# Reading a nanobody interface, substitution by substitution

The target is a DUF402 domain-containing protein from a Chloroflexota bacterium: MYPIVRVQKLIPDGSVWQRYRAYRLPDVHGVARVYGPAGTRWWNPLGGWVTRTPGISLFHPGHPFVISCHGPDDDKRFYIDIVRASTVGGDLIEYLDLYLDVMIDSARSVSEKDEQHLHRLDAAEQAFVRRARDDVRARIAARDPLFDPGSEYFALPAEAKLLEAVPD

The starting binder is a nanobody (VHH): EVQLVESGGGLVQPGGSLRLSCTTSTSYFRIYTMGWYRQAPGKQRELVASITSSGKTKYADSMKGRFTISRDNARNTVFLEMNNLTTEDTAVYYCNAEFIFDPEPPEEYWGQGTQVTVSS

Computed backbone of the complex, before any changes:
């Protein structure tokens, strides 16, 4: 029913840092949506891991971020990667991660992670990352639907809930 | 790497109280779920209590009502208040920090432990 897509997170040296396979859902307002059931296997050069909860990730070439919403219905949480670029193809989605991450817990408390790695970027890229982070925080405060687990961006069709994690 | 340092253990009489503390080395303390585990001689390590970044707590059934977990994010410290202690509470108590936040890989760190001995 839903096509399988490959998702690849790149880092600034151009290498693939993380990758996984998941289901492509119908777009919402031009935003690509990818569904990973619980047990979706992610890979990095240090090995692999599996997700513990189902999640939907959002991708759009115009966003300086990639949004992932995971958790059971009563404990949804957000992990937001700050990115330079996303490309959304039919069978491949890639994005360039610029280290800084923003997190929203189920109580809507906002935290940041990996800010110490920003020094690896030149001054122009650091400024871009800080502007994107500020934009994310402003949108969260304004209750932008992209960061609302109840919005149509995160609606999961009933038949999709029956899908198993994509096999390796 | 996150380093965890426990303190507050020692010898206490039955019915007594102790307060354990665990301080972390990371400036990112608030993103971790913090926990206390214990291991008595010859037994498996068991959960005592945990507290999430938002303050949601979980207790093993046998500790509920006697033990209280709390955290001070400004001081990067988690506490375990232990009251009405019995000899069955004698164990090494370990601090634990977990980052389990899909889709990211999980992280887990352990302290070296602090001995609690309940003896008359």
């Amino acid at each position: 029913m839903y096509p399988i897509v490959r998702v690849q997170k790149l880092i600034p040296d151009g290498s693939v840092w993380q990758r996984y396979r998941a289901y492509r859902l119908p777009d919402v307002h031009g935003v690509a949506r990818v569904y990973g059931p619980a047990g979706t296997r992610w890979w990095n050069p240090l090995g692999g891991w599996v997700t513990r909860t189902p999640g939907i990730s959002l991708f759009h070439p115009g966003h300086p971020f990639v949004i992932s919403c995971h958790g059971p219905d009563d404990d949804k949480r957000f992990y937001i990667d700050i990115v330079r670029a996303s490309t959304v193809g039919g069978d491949l989605i890639e994005y360039l991660d610029l280290y800084l991450d923003v997190m929203i817990d189920s109580a809507r408390s906002v935290s940041e992670k990996d800010e110490q790695h920003l020094h690896r970027l030149d001054a122009a890229e650091q400024a871009f990352v800080r502007r994107a982070r500020d934009d994310v925080r402003a949108r969260i405060a304004a209750r932008d639907p992209l960061f609302d687990p109840g919005s149509e961006y995160f609606a999961l069709p009933a038949e999709a809930k029956l899908l198993e994690a994509v096999p390796d | 790497e996150v380093q965890l340092v426990e303190s507050g253990g020692g010898l206490v009489q039955p019915g007594g109280s102790l307060r354990l503390s665990c301080t972390t080395s990371t400036s990112y303390f608030r993103i971790y779920t913090m926990g206390w585990y214990r291991q008595a001689p010859g037994k498996q390590r068991e959960l005592v209590a945990s507290i999430t970044s938002s303050g949601k707590t979980k207790y093993a059934d046998s500790m509920k009502g006697r033990f209280t977990i709390s955290r001070d994010n400004a001081r990067n410290t988690v506490f375990l208040e232990m009251n009405n202690l019995t000899t069955e509470d004698t164990a090494v108590y370990y601090c634990n920090a977990e980052f389990i936040f899909d889709p990211e890989p999980p992280e887990e760190y352990w302290g070296q432990g602090t001995q609690v001995t309940v003896s008359s």

The site is mostly strands, with adjoining loops. The binder's CDR3 lies across the target's Trp42, Trp49, His70, Arg77 and Tyr79, while CDR1 reaches the target's Met103 and Lys113. Numbering is sequential along each chain, without an antibody scheme.

All structures and outcomes here are computed, and none is experimentally confirmed. Each trial alters the working design, the best so far, and is compared with it.

## Trial 1: I31M

In the modelled complex, I31M binds about as favorably as the working design. In CDR1, Ile31 touches the target's Met103 and Lys113. Methionine keeps the first, trades the second for target Arg77 and Asp105, and adds a backbone hydrogen bond to Arg77. Losses in CDR3 may offset this, and isoleucine stays.

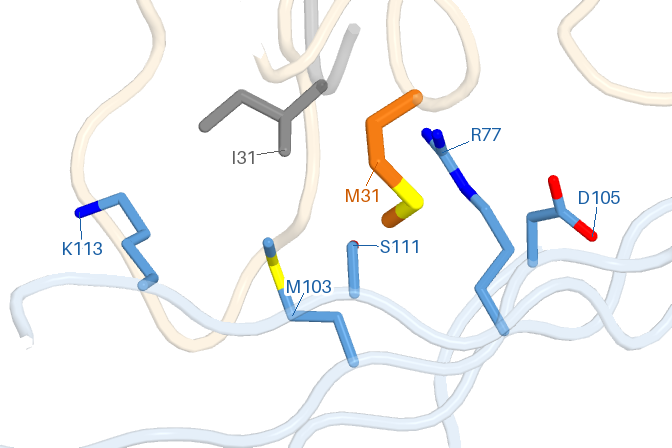
I31M near target Arg77, Met103 and Lys113, with the old side chain gray, the new one orange and target residues blue. Dashes in these pictures mark polar contacts in a single prediction; the description keeps to bonds found in a majority of the models.

## Trial 2: I31V

For I31V, the predicted verdict is favorable. The smaller valine keeps target Met103 and gives up Lys113, while the binder's Tyr28 also settles against that methionine. These contacts do not clearly explain the gain. Val31 joins the working design.

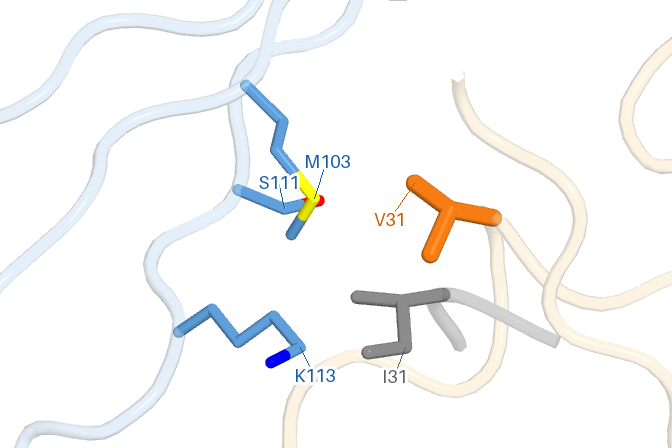
I31V beside target Met103, Ser111 and Lys113.

## Trial 3: P105Y

Think of P105Y as a large downgrade to predicted binding. Pro105 in CDR3 rests on the target's Trp49, but with tyrosine no reliable complex emerges. Proline restricts the backbone and stacks well on aromatic rings, so either role may matter. It stays.

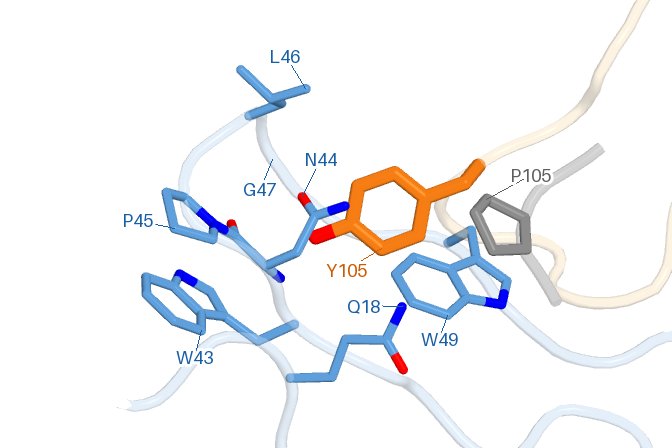
P105Y laid onto the earlier design's pose, near target Asn44 and Trp49.

## Trial 4: P103E

With P103E, modelled binding rises. Pro103 in CDR3 sits among the target's Trp42, Ser68, His70 and Tyr79. Glutamate keeps all four and hydrogen-bonds to His70, while the backbone hydrogen bond moves from target Trp49 to Gln18. Elsewhere, binder Arg30 gains a salt bridge with target Asp105. The pocket seems to welcome a polar partner for its histidine, and Glu103 is carried forward.

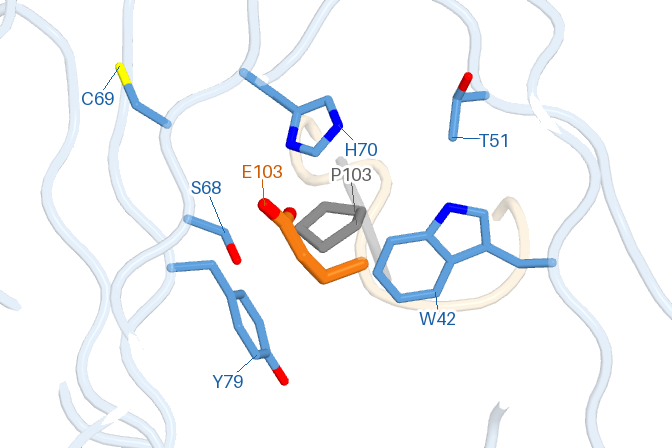
P103E among target Trp42, Ser68, His70 and Tyr79.

## Trial 5: F101W

Modelled with the target, F101W seems no different as a binder. Phe101 in CDR3 lies against target Arg77, Phe78, Tyr79 and Met103. Tryptophan exchanges Phe78 for Asp105, and the binder's Arg30 loses its salt bridge. Another aromatic ring apparently serves here, but phenylalanine remains.

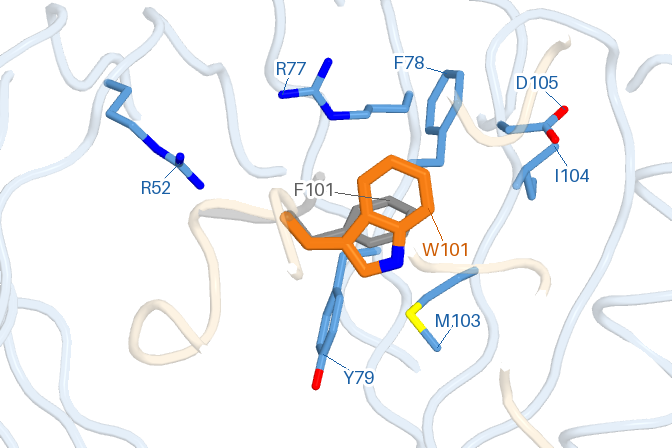
F101W beside target Arg77, Phe78, Tyr79 and Met103.

## Trial 6: F101L

F101L is predicted to reduce affinity sharply. The variant cannot be placed with confidence, so there are no new contacts to read. Leucine is hydrophobic but lacks a flat ring, which the surface around target Arg77 and Tyr79 probably needs. Phe101 stays.

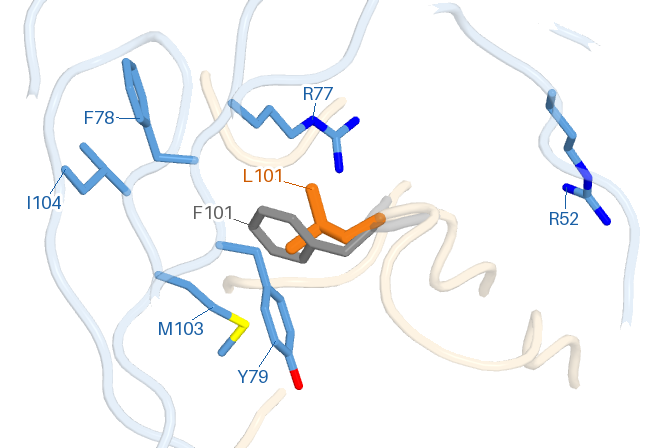
F101L near target Arg77, Tyr79 and Met103.

## Trial 7: I100Y

In the computed complex, I100Y binds far less favorably than the working design. Ile100 in CDR3 touches target Arg77 and hydrogen-bonds to it through the backbone. Tyrosine keeps that bond but leans toward target Arg52, bonding to its backbone. Binder Arg30 loses its hold on target Asp105, so the ring may shift the wider fit. Isoleucine stays.

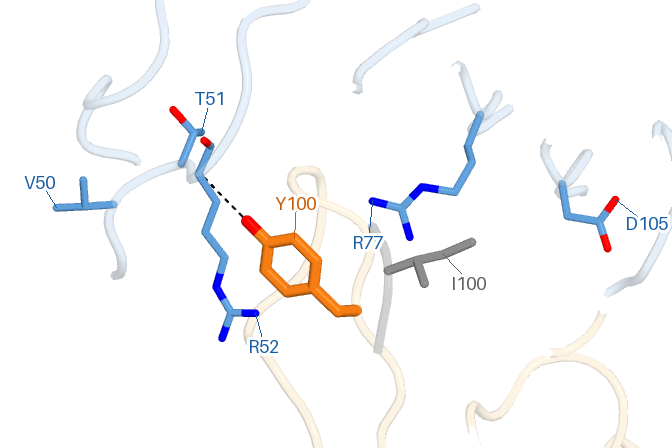
I100Y near target Arg52 and Arg77.

## Trial 8: D102E

For D102E, the computed verdict is neutral. Asp102 in CDR3 forms a salt bridge with target Arg52 and hydrogen-bonds to the Arg52 backbone and to Thr53. Glutamate reproduces all of this, suggesting that the loop accepts either acid. Aspartate remains in the working design.

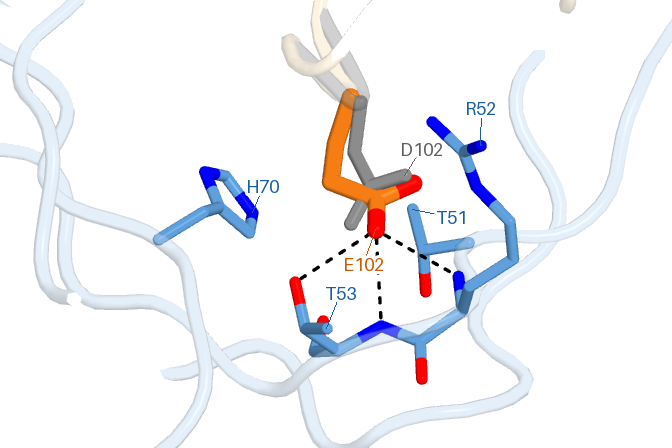
D102E beside target Thr51, Arg52, Thr53 and His70.

## Trial 9: D102V

Think of D102V as a steep downgrade to modelled binding. Valine still touches target Thr51 and His70, but loses the salt bridge and the hydrogen bonds to target Arg52 and Thr53. Read alongside the previous trial, this points to the carboxylate as the useful feature. Valine is not kept.

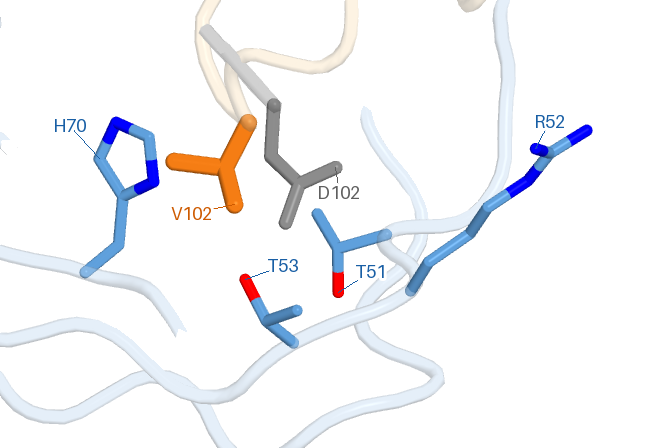
D102V beside target Thr51, Arg52, Thr53 and His70.

## Trial 10: V31W, T52I and D102E

With V31W, T52I and D102E together, predicted binding rises. Trp31 extends from target Met103 to Lys113 and Ser111, hydrogen-bonding to the serine. In CDR2, Ile52 rests against target Asp75, which threonine only grazed. Glu102 keeps the hydrogen bonds, though not the salt bridge to target Arg52.

D102E alone was neutral, which hints at the other two, but no single substitution can take the credit. All three are carried forward.

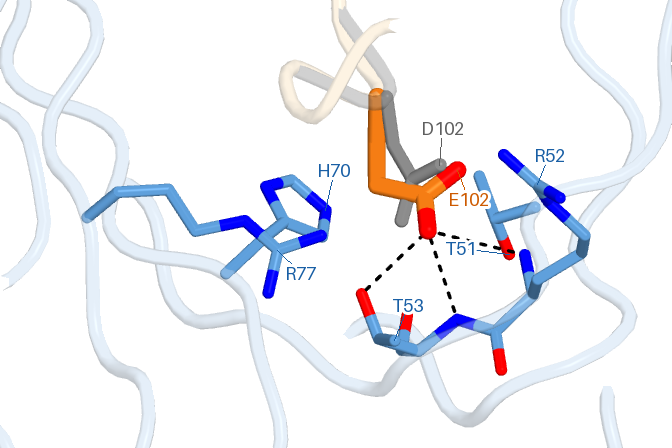
D102E near target Arg52, Thr53 and His70.

## Trial 11: W31F, E98V and I100F

Modelled with the target, the W31F, E98V and I100F variant seems a much weaker binder. Phe31 still covers target Met103 but cannot hydrogen-bond to Ser111 through its ring. In CDR3, Val98 gives up glutamate's salt bridge with target Arg52. Phe100 leans toward that arginine, as tyrosine did. Any of these could contribute, and none is kept.

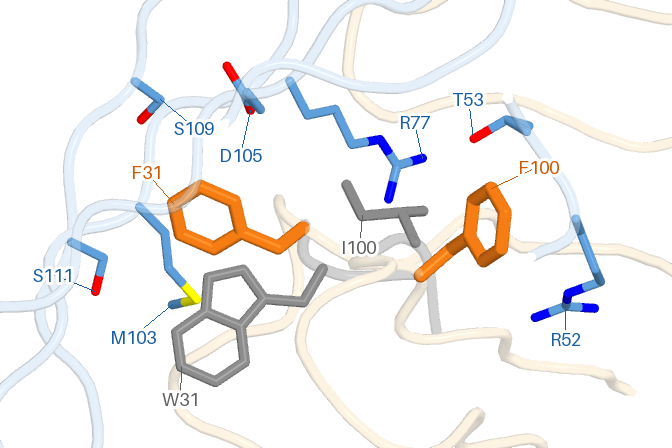
W31F and I100F near target Arg52, Arg77, Met103 and Ser111.

## Trial 12: W31I, I52R and E103P

Together, W31I, I52R and E103P greatly reduce predicted affinity. Ile31 loses target Ser111, and Pro103 loses the hydrogen bond to target His70. The binder's new Arg52 pairs with target Asp75 but also approaches the like-charged Arg77. Undoing the helpful P103E plausibly costs something, though the effects cannot be separated. The working design stands.

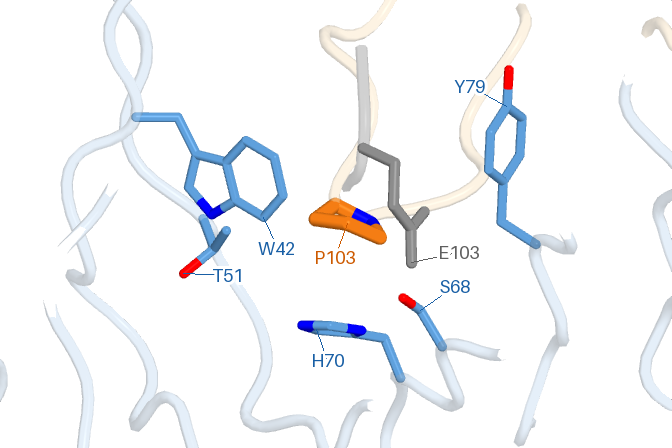
E103P among target Trp42, Ser68, His70 and Tyr79.

## Trial 13: E103M

In the predicted complex, E103M binds far less favorably than the working design. Methionine touches the same four target residues as glutamate, yet the hydrogen bonds to His70 and Gln18 disappear. Filling this pocket is apparently not enough, and its polar contacts seem to count. Glu103 stays.

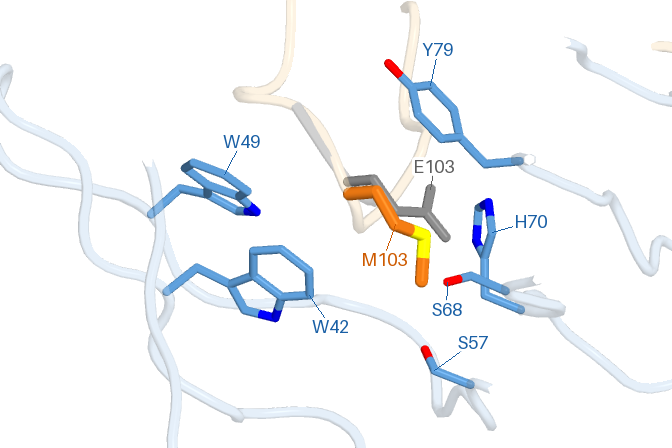
E103M among target Trp42, Ser68, His70 and Tyr79.

## Trial 14: I52E, F99G and P106V

For I52E, F99G and P106V, the predicted verdict is strongly unfavorable. No trustworthy arrangement emerges, so explanations are tentative. Glu52 would bring an acid near target Asp75. Gly99 may loosen CDR3, although phenylalanine only brushed target Met103, and Val106 replaces a proline resting on target Trp49. None is kept.

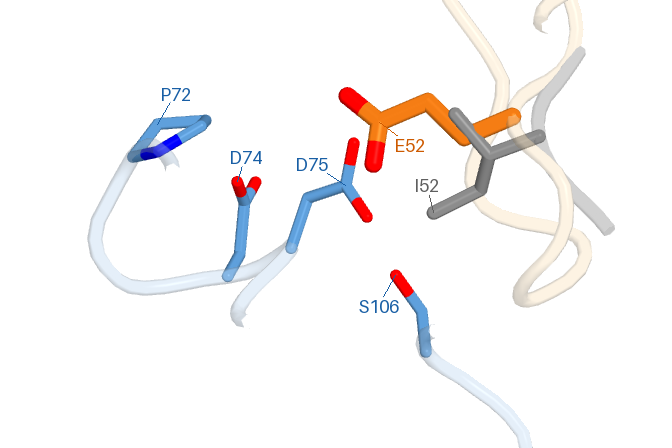
I52E laid onto the earlier design's pose, near target Asp74 and Asp75.

## Trial 15: F101V

Think of F101V as a large downgrade to computed binding. Phe101 now touches target Arg77, Phe78, Tyr79, Met103 and Ile104, whereas valine reaches only Tyr79. Together with the leucine and tryptophan results, this suggests that the position needs a broad aromatic face. Phenylalanine stays.

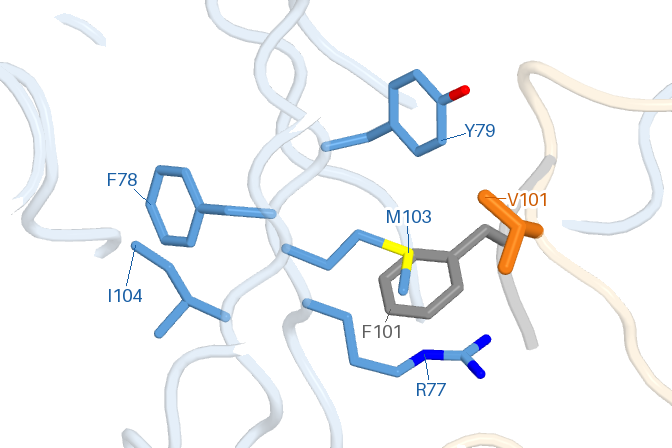
F101V near target Arg77, Phe78, Tyr79, Met103 and Ile104.

## Trial 16: I100L

With I100L, modelled binding drops. Leucine keeps both the packing and the backbone hydrogen bond with target Arg77, so local contacts do not explain the loss. Isoleucine's branch close to the backbone, which leucine and the aromatics lack, may help shape CDR3. Ile100 stays.

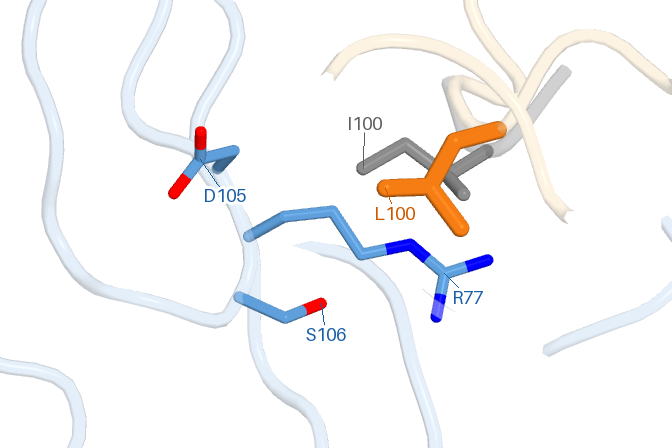
I100L near target Arg77, Asp105 and Ser106.

## The final design

The best design overall comes from trial 10: EVQLVESGGGLVQPGGSLRLSCTTSTSYFRWYTMGWYRQAPGKQRELVASIISSGKTKYADSMKGRFTISRDNARNTVFLEMNNLTTEDTAVYYCNAEFIFEEEPPEEYWGQGTQVTVSS

It differs from the start by I31W, T52I, D102E and P103E. Its interface is confidently modelled, and its predicted binding is far better than the starting nanobody's.

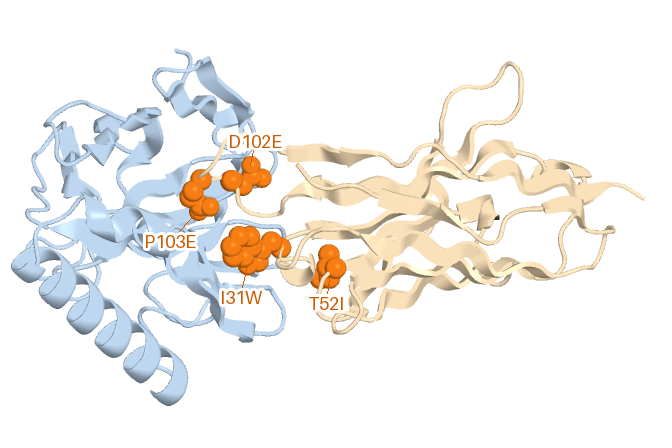
The whole final complex, with the target pale blue, the binder pale orange and side chains that differ from the start as orange spheres.

## What this target wants

The predictions favor an interface carried by CDR3. Binder position 101 needs an aromatic ring against target Arg77, Tyr79 and Met103. Position 102 takes either acid beside target Arg52 and Thr53, and position 103 does best with glutamate bonding to target His70. Isoleucine is preferred at 100, and proline at 105 on target Trp49.

Binder position 31 accepts several hydrophobic side chains against target Met103. Trp31 and Ile52 are favored as part of a combination, while support for Glu98 and Pro106 is indirect.

The models argue against aliphatic replacements at binder position 101, valine at 102, methionine at 103, tyrosine at 105, and leucine or aromatic rings at 100. Charged residues at binder position 52 appear only in poorly performing combinations, so they remain suspect.